The target is a DUF552 domain-containing protein from a Candidatus Aenigmatarchaeota archaeon.

Target sequence: MALRDFLPRKKEEVGEEEIKVIDEERVKEEEKIKIKIEKLVKSEDVDKIIRFARQMVVIVKTQELQKKDFGYMQTLIEKLKRNCKQNKIDIVGTQDGYLILAPSFVEIARE

Starting nanobody binder, numbered sequentially along the chain: QVKLQQSGGGLVQPGGSLRLSCAASESISSFNSVGWYRQAPGNQRELVATILIFGLTFYADSVKGRFTISRDNAKNTVYLQMNNLEPGDTAVYYCNLGTGPGYDDGDSYWGQGTQVTVSS

Co-folded model of the target and the binder:
Amino acid sequence: MALRDFLPRKKEEVGEEEIKVIDEERVKEEEKIKIKIEKLVKSEDVDKIIRFARQMVVIVKTQELQKKDFGYMQTLIEKLKRNCKQNKIDIVGTQDGYLILAPSFVEIARE
Amino acid sequence: QVKLQQSGGGLVQPGGSLRLSCAASESISSFNSVGWYRQAPGNQRELVATILIFGLTFYADSVKGRFTISRDNAKNTVYLQMNNLEPGDTAVYYCNLGTGPGYDDGDSYWGQGTQVTVSS
């Protein structure tokens, strides 16, 4: 039957392939890099910060805890150190009291 | 036991500068904190500046913009650059290294103290 043979070796899937390409580009444009801002105040915050820092950049404010209880802040920062090492999270501090945590697919450039 | 040897300090006029040094008998890169404190007569000892792990740095509000803490891990030395000194900066300055959370789980080591006097 010529009619079935007449059907579409010639694929007009331009729409489908075009839609697929557009969808992938739209998905990639919508897959923005996230940056989360968190405070370090208590031990539970460390666990939360690490969960986020496995997937996104986390900026951690430490200034309130430093002012309130410097010794406790040092304890929590040591907990962060161990968890960052264990999870391959990069971490750097700033001179104005922020920590920056980056997941393994993000590099913190240093000069 | 870590030994800390301080140097620098002395008498300076207002607006002057001094650089304090604190040399450690061991590598300072293994400490959780390196810092400077000061105590004036009749006052409690107060934090001046500290470098924590990851390079996280803090300054007391009274010295921010005038003092700079730094370290040289190769020389096991912590520095405090003090610029635009004021009479209120007069105190005995102490360097401090912390190995743990600053209490029961680790040791805190203090230098011998260095007098800084700012007067005309």

All structures here are modeled and all binding effects are predicted, not measured.

## Variant 1

L56W/T57S/F58S in the binder: good idea or bad idea for binding?

Prediction: Bad idea; binding drops from the starting level. In the binder's CDR2 loop, L56 lies against target G93, G97, Y98 and L99, T57 forms a backbone hydrogen bond with target T94, and F58 rests on target Q66. The variant has no reliable pose. Tryptophan may crowd the leucine's site, while the serines offer less packing surface.

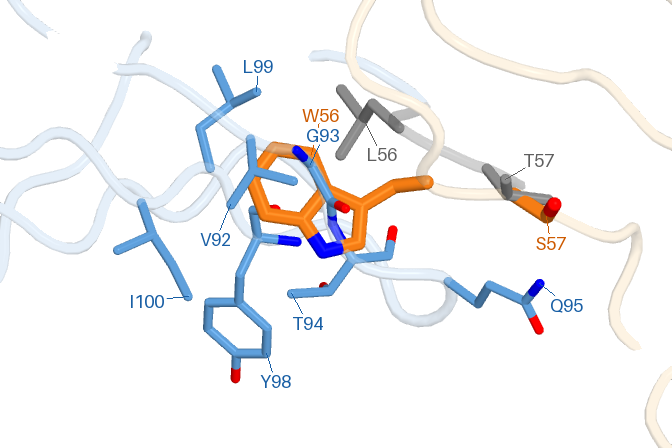
L56W and T57S overlaid on the earlier pose near target G93, T94 and Y98, with old side chains gray, new ones orange and target residues blue. Here and below, any dashes link polar atoms that lie close in one sampled model; the text follows the consensus of the predictions, so the two can differ.

## Variant 2

Is the effect of F58Y on affinity enhancing, neutral or detrimental?

Prediction: Neutral. Tyrosine keeps the ring against target Q66 and also reaches F70. The added hydroxyl seems tolerated, but the starting design stays ahead of any replacement so far.

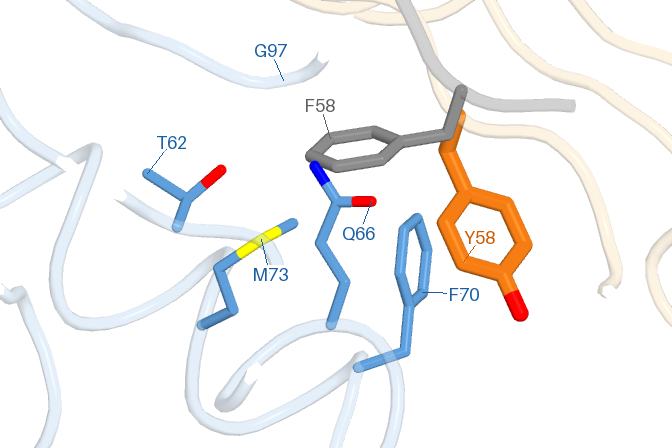
F58Y beside target Q66 and F70.

## Variant 3

Say we engineer L56N/F58N/P101A into the binder. Gain, loss or no real change?

Prediction: A large loss. No dependable pose emerges. P101, in CDR3, only grazes target G71, Q74 and T75, so the likelier cause is replacing two hydrophobic CDR2 contacts with small polar amides.

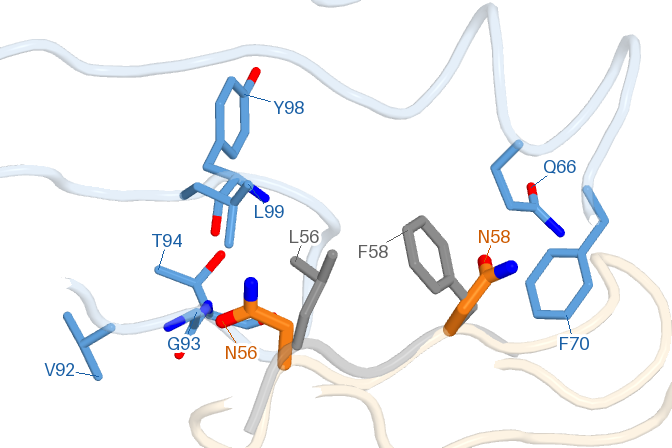
L56N and F58N overlaid on the earlier pose near target Q66, F70, Y98 and L99.

## Variant 4

Is F58P a good idea or a bad idea for binding?

Prediction: Bad idea; binding weakens. The pose becomes uncertain. Proline removes the ring that meets target Q66 and may distort the backbone next to binder T57's hydrogen bond.

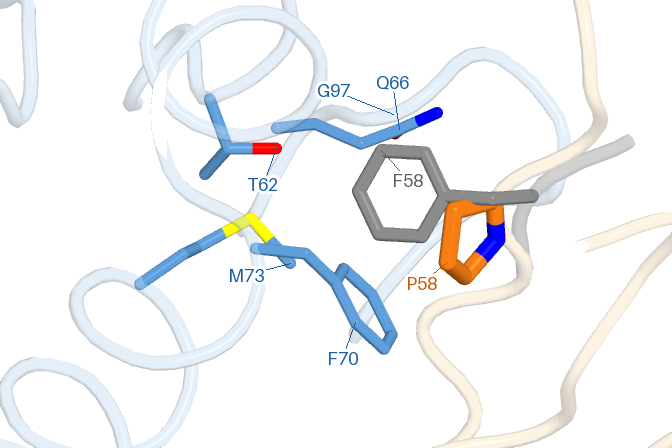
F58P near target Q66, F70 and M73.

## Variant 5

How would you classify F54D/T57A/P101T: enhancing, neutral or detrimental?

Prediction: Detrimental. Binder F54 normally nestles among target I77, K81, I91 and V92, with a backbone hydrogen bond to G93. The variant does not settle into a clear pose. Putting a charge on this largely hydrophobic patch is a plausible cost, though the other changes may contribute.

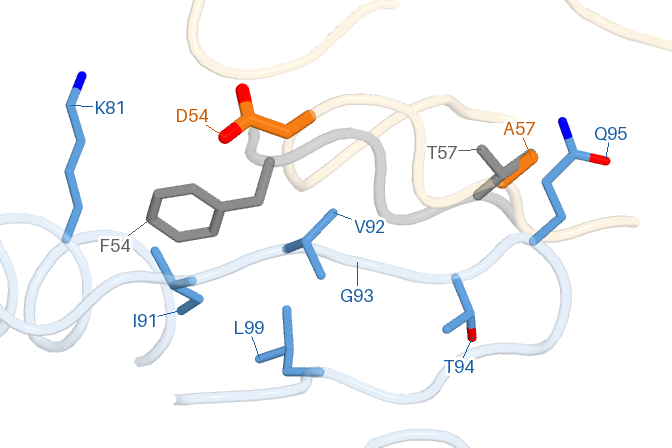
F54D and T57A overlaid on the earlier pose near target K81, I91, V92 and T94.

## Variant 6

Suppose the binder carries L56D/Y59V. Gain, loss or no real change?

Prediction: A large loss. The model cannot place this variant with confidence. Binder Y59 only brushes target Q95, so suspicion falls on aspartate, which would shed water to occupy the leucine's site by target Y98 and L99.

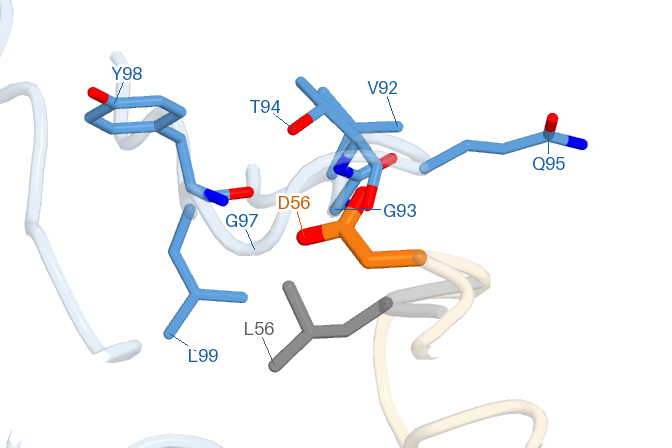
L56D overlaid on the earlier pose near target G93, G97, Y98 and L99.

## Variant 7

What about N32Q: good idea or bad idea?

Prediction: Good idea; affinity rises. In CDR1, asparagine hardly reaches target E78, whereas glutamine, one carbon longer, hydrogen-bonds to it. Binder T57 also gains a backbone hydrogen bond with target G97, and binder F58 meets target T62. This becomes the best design so far.

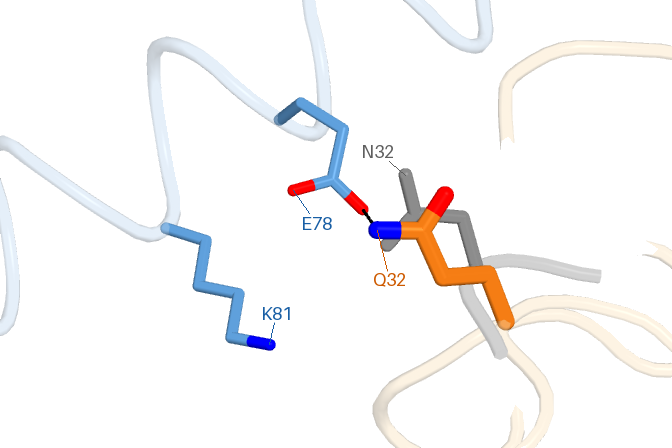
N32Q beside target E78 and K81.

## Variant 8

Is F58H enhancing, neutral or detrimental?

Prediction: Strongly detrimental. In the best design so far, F58 contacts target T62, Q66, M73 and G97. Histidine leaves no trustworthy pose. Its ring is smaller and more polar, suggesting that hydrophobic bulk matters more here than aromaticity.

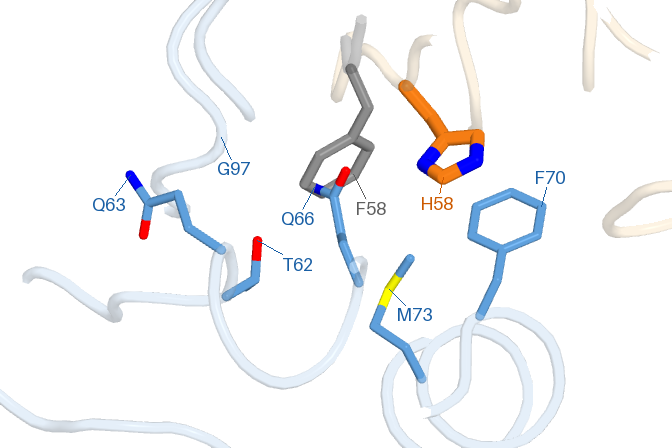
F58H near target T62, Q66, M73 and G97.

## Variant 9

Say we introduce Q32K/D107S. Gain, loss or no real change?

Prediction: Gain. Lysine lies along target E78 and replaces the hydrogen bond with a salt bridge. Position 107 in CDR3 has no steady target contact either way, so the charge pairing is the likelier explanation, though it is not isolated. Both changes carry forward.

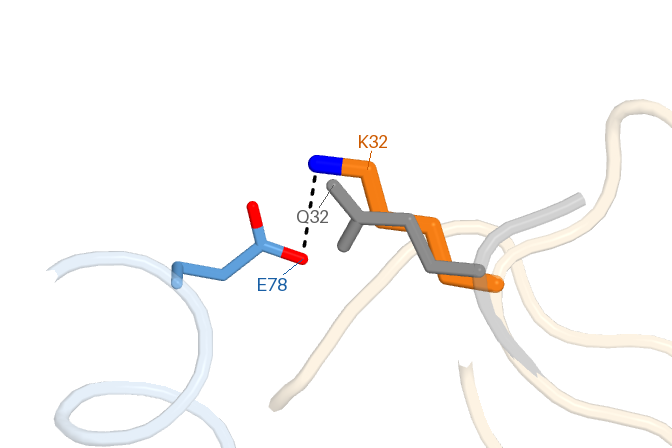
Q32K beside target E78.

## Variant 10

K32H/F54G/S108G: good idea or bad idea?

Prediction: Bad idea; binding falls sharply. No convincing pose remains. Histidine, short and mostly uncharged, is a poor substitute in the salt bridge to target E78, and glycine removes the side chain facing target I77, K81, I91 and V92. Binder S108 has no steady contact to lose.

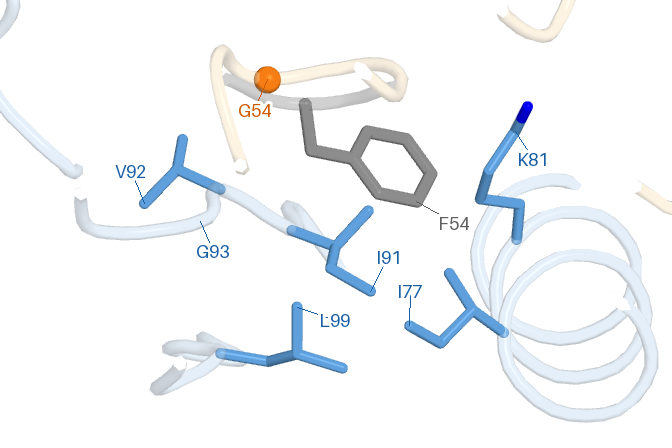
F54G near target I77, K81, I91 and V92.

## Variant 11

Would you call F54N/L56V/T57S enhancing, neutral or detrimental?

Prediction: Strongly detrimental. The pose is again unresolved. All three side chains shrink, and position 54 turns polar. Thinner packing along the target stretch from I91 to L99 may leave the backbone hydrogen bonds poorly supported.

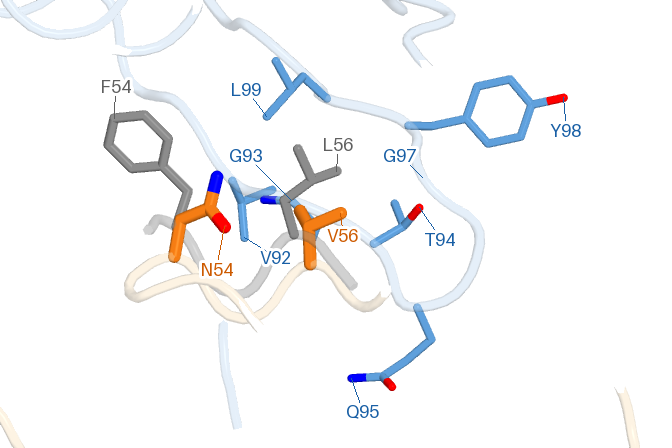
F54N and L56V overlaid on the earlier pose near target V92, G93, Y98 and L99.

## Variant 12

Suppose we make F54V/T57F. Gain, loss or no real change?

Prediction: A large loss. V54 keeps target K81 and the G93 backbone bond but lets go of I77, I91 and V92. F57 keeps the bond to target T94 but not G97. Neighboring F58 shifts toward target F70 and away from T62, M73 and G97, suggesting that the loop sits less snugly.

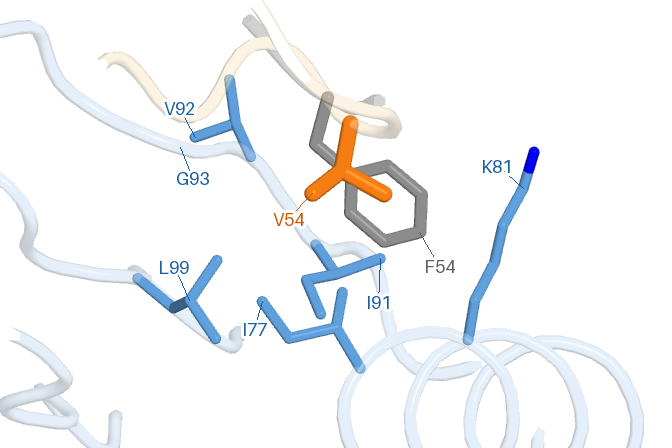
F54V near target I77, K81, I91 and V92.

## Variant 13

And F54V/T57F/F58I: good idea or bad idea?

Prediction: Good idea; affinity rises above the best design so far. I58 fits against target Q66, F70 and M73, giving up phenylalanine's contacts with T62 and G97. V54 holds target K81 and V92, F57 now leans on T94 as well as Q95, and binder P101 reaches target T75.

Only F58I separates this from the previous variant, so isoleucine makes the difference in this background, perhaps because its compact, branched shape lets the altered loop settle. All three changes carry forward.

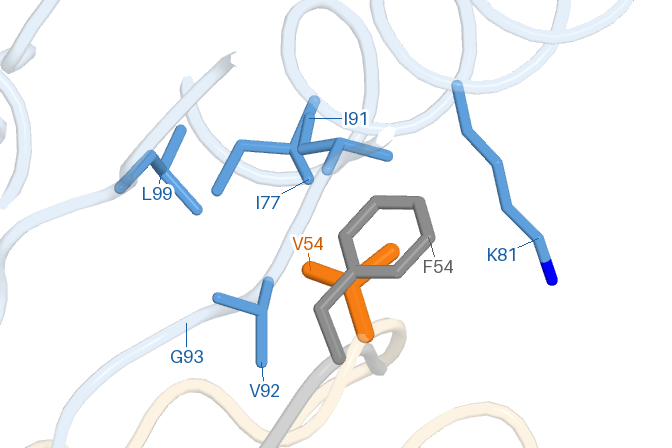
F54V near target K81, V92 and G93.

## Variant 14

Classify I53L: enhancing, neutral or detrimental?

Prediction: Detrimental. In CDR2, isoleucine touches target I77 and E78, but leucine keeps only E78. Binder P101 also slips off target T75 and E78, despite new contacts elsewhere. The two side chains are the same size, so branching probably matters.

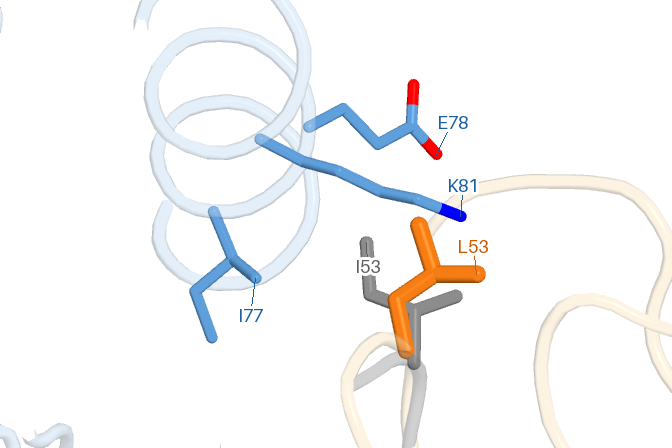
I53L beside target I77, E78 and K81.

## Variant 15

Say we put in T50I/F57T. Gain, loss or no real change?

Prediction: Loss. I50, in CDR2, meets target F70 just as threonine does. T57 keeps the backbone bond to target T94 but no longer packs against it. A salt bridge between binder framework D61 and target K67 also disappears. Either change could be responsible.

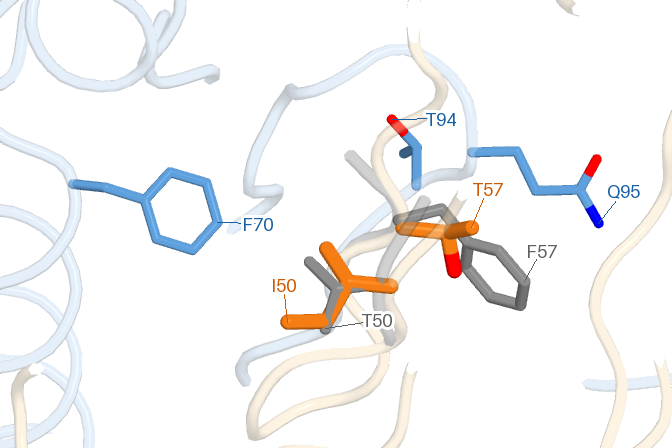
T50I and F57T near target F70, T94 and Q95.

## Variant 16

Is K32T/G55P a good idea or a bad idea?

Prediction: Bad idea; binding drops steeply. Threonine scarcely reaches target E78, ending the salt bridge. In CDR2, P55 gains a backbone bond to target G93, but binder V54 loses its own and binder L56 pulls away from G93. Rigid proline may reshape the turn, adding to the cost of the lost charge.

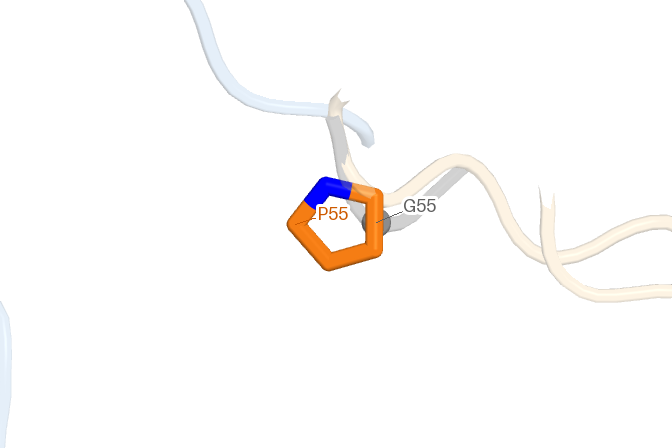
G55P, with no target residue close enough to draw.

## Variant 17

Is T99R enhancing, neutral or detrimental?

Prediction: Neutral. Neither side chain at this CDR3 position engages the target steadily, so the new charge has no evident partner. Binder P101 loses touch with target E78 at little apparent cost. The change is not kept.

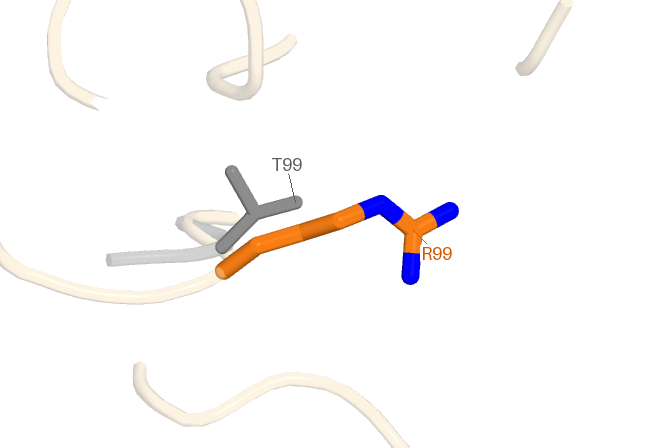
T99R, with no target residue close enough to draw.

## Variant 18

Suppose we try K32N/G55D/I58F. Gain, loss or no real change?

Prediction: A large loss. N32 offers target E78 a hydrogen bond in place of the salt bridge, and D55, like glycine, only skims target G93 and T94. F58 loses target M73 and restores the V54/F57/F58 combination that fared poorly in variant 12.

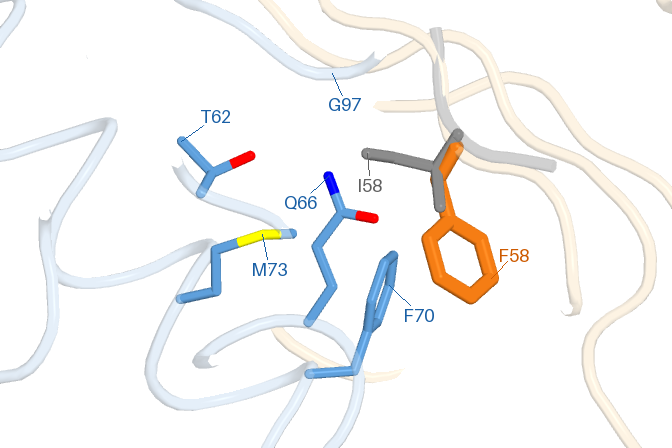
I58F near target Q66, F70 and M73.

## What the target wants

The best design overall is variant 13, carrying N32K/F54V/T57F/F58I/D107S. Its modeled interface is confident, and it is predicted to bind far better than the start.

Final sequence: QVKLQQSGGGLVQPGGSLRLSCAASESISSFKSVGWYRQAPGNQRELVATILIVGLFIYADSVKGRFTISRDNAKNTVYLQMNNLEPGDTAVYYCNLGTGPGYDDGSSYWGQGTQVTVSS

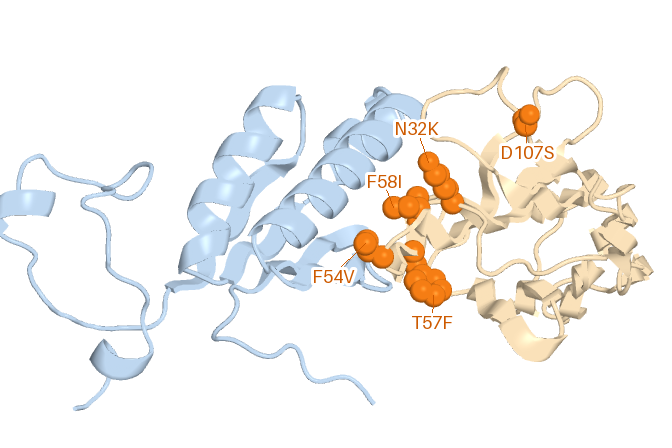
The final complex, with the target pale blue, the binder pale orange and the side chains that differ from the start as orange spheres.

The predictions favor a hydrophobic CDR2 whose backbone bonds to target G93 and T94 through binder positions 54 and 57. They favor isoleucine at 53 against target I77, a nonpolar side chain at 54, and leucine at 56 against target Y98 and L99. Position 58 suits hydrophobic bulk near target Q66, F70 and M73: phenylalanine or tyrosine in the original loop, but isoleucine alongside V54 and F57.

Around this core, the predictions favor a long hydrogen-bond donor at binder position 32, preferably lysine, facing target E78. The best design also keeps binder L47, T50 and L52 on target F70, and binder D61 paired with target K67.

They disfavor variants with small polar or charged residues at 54, 56 or 58, or proline at 55 or 58, although most of those changes come in combinations. Neighboring CDR2 residues are best judged together, since a pair that fares badly can become favorable with one more change beside it.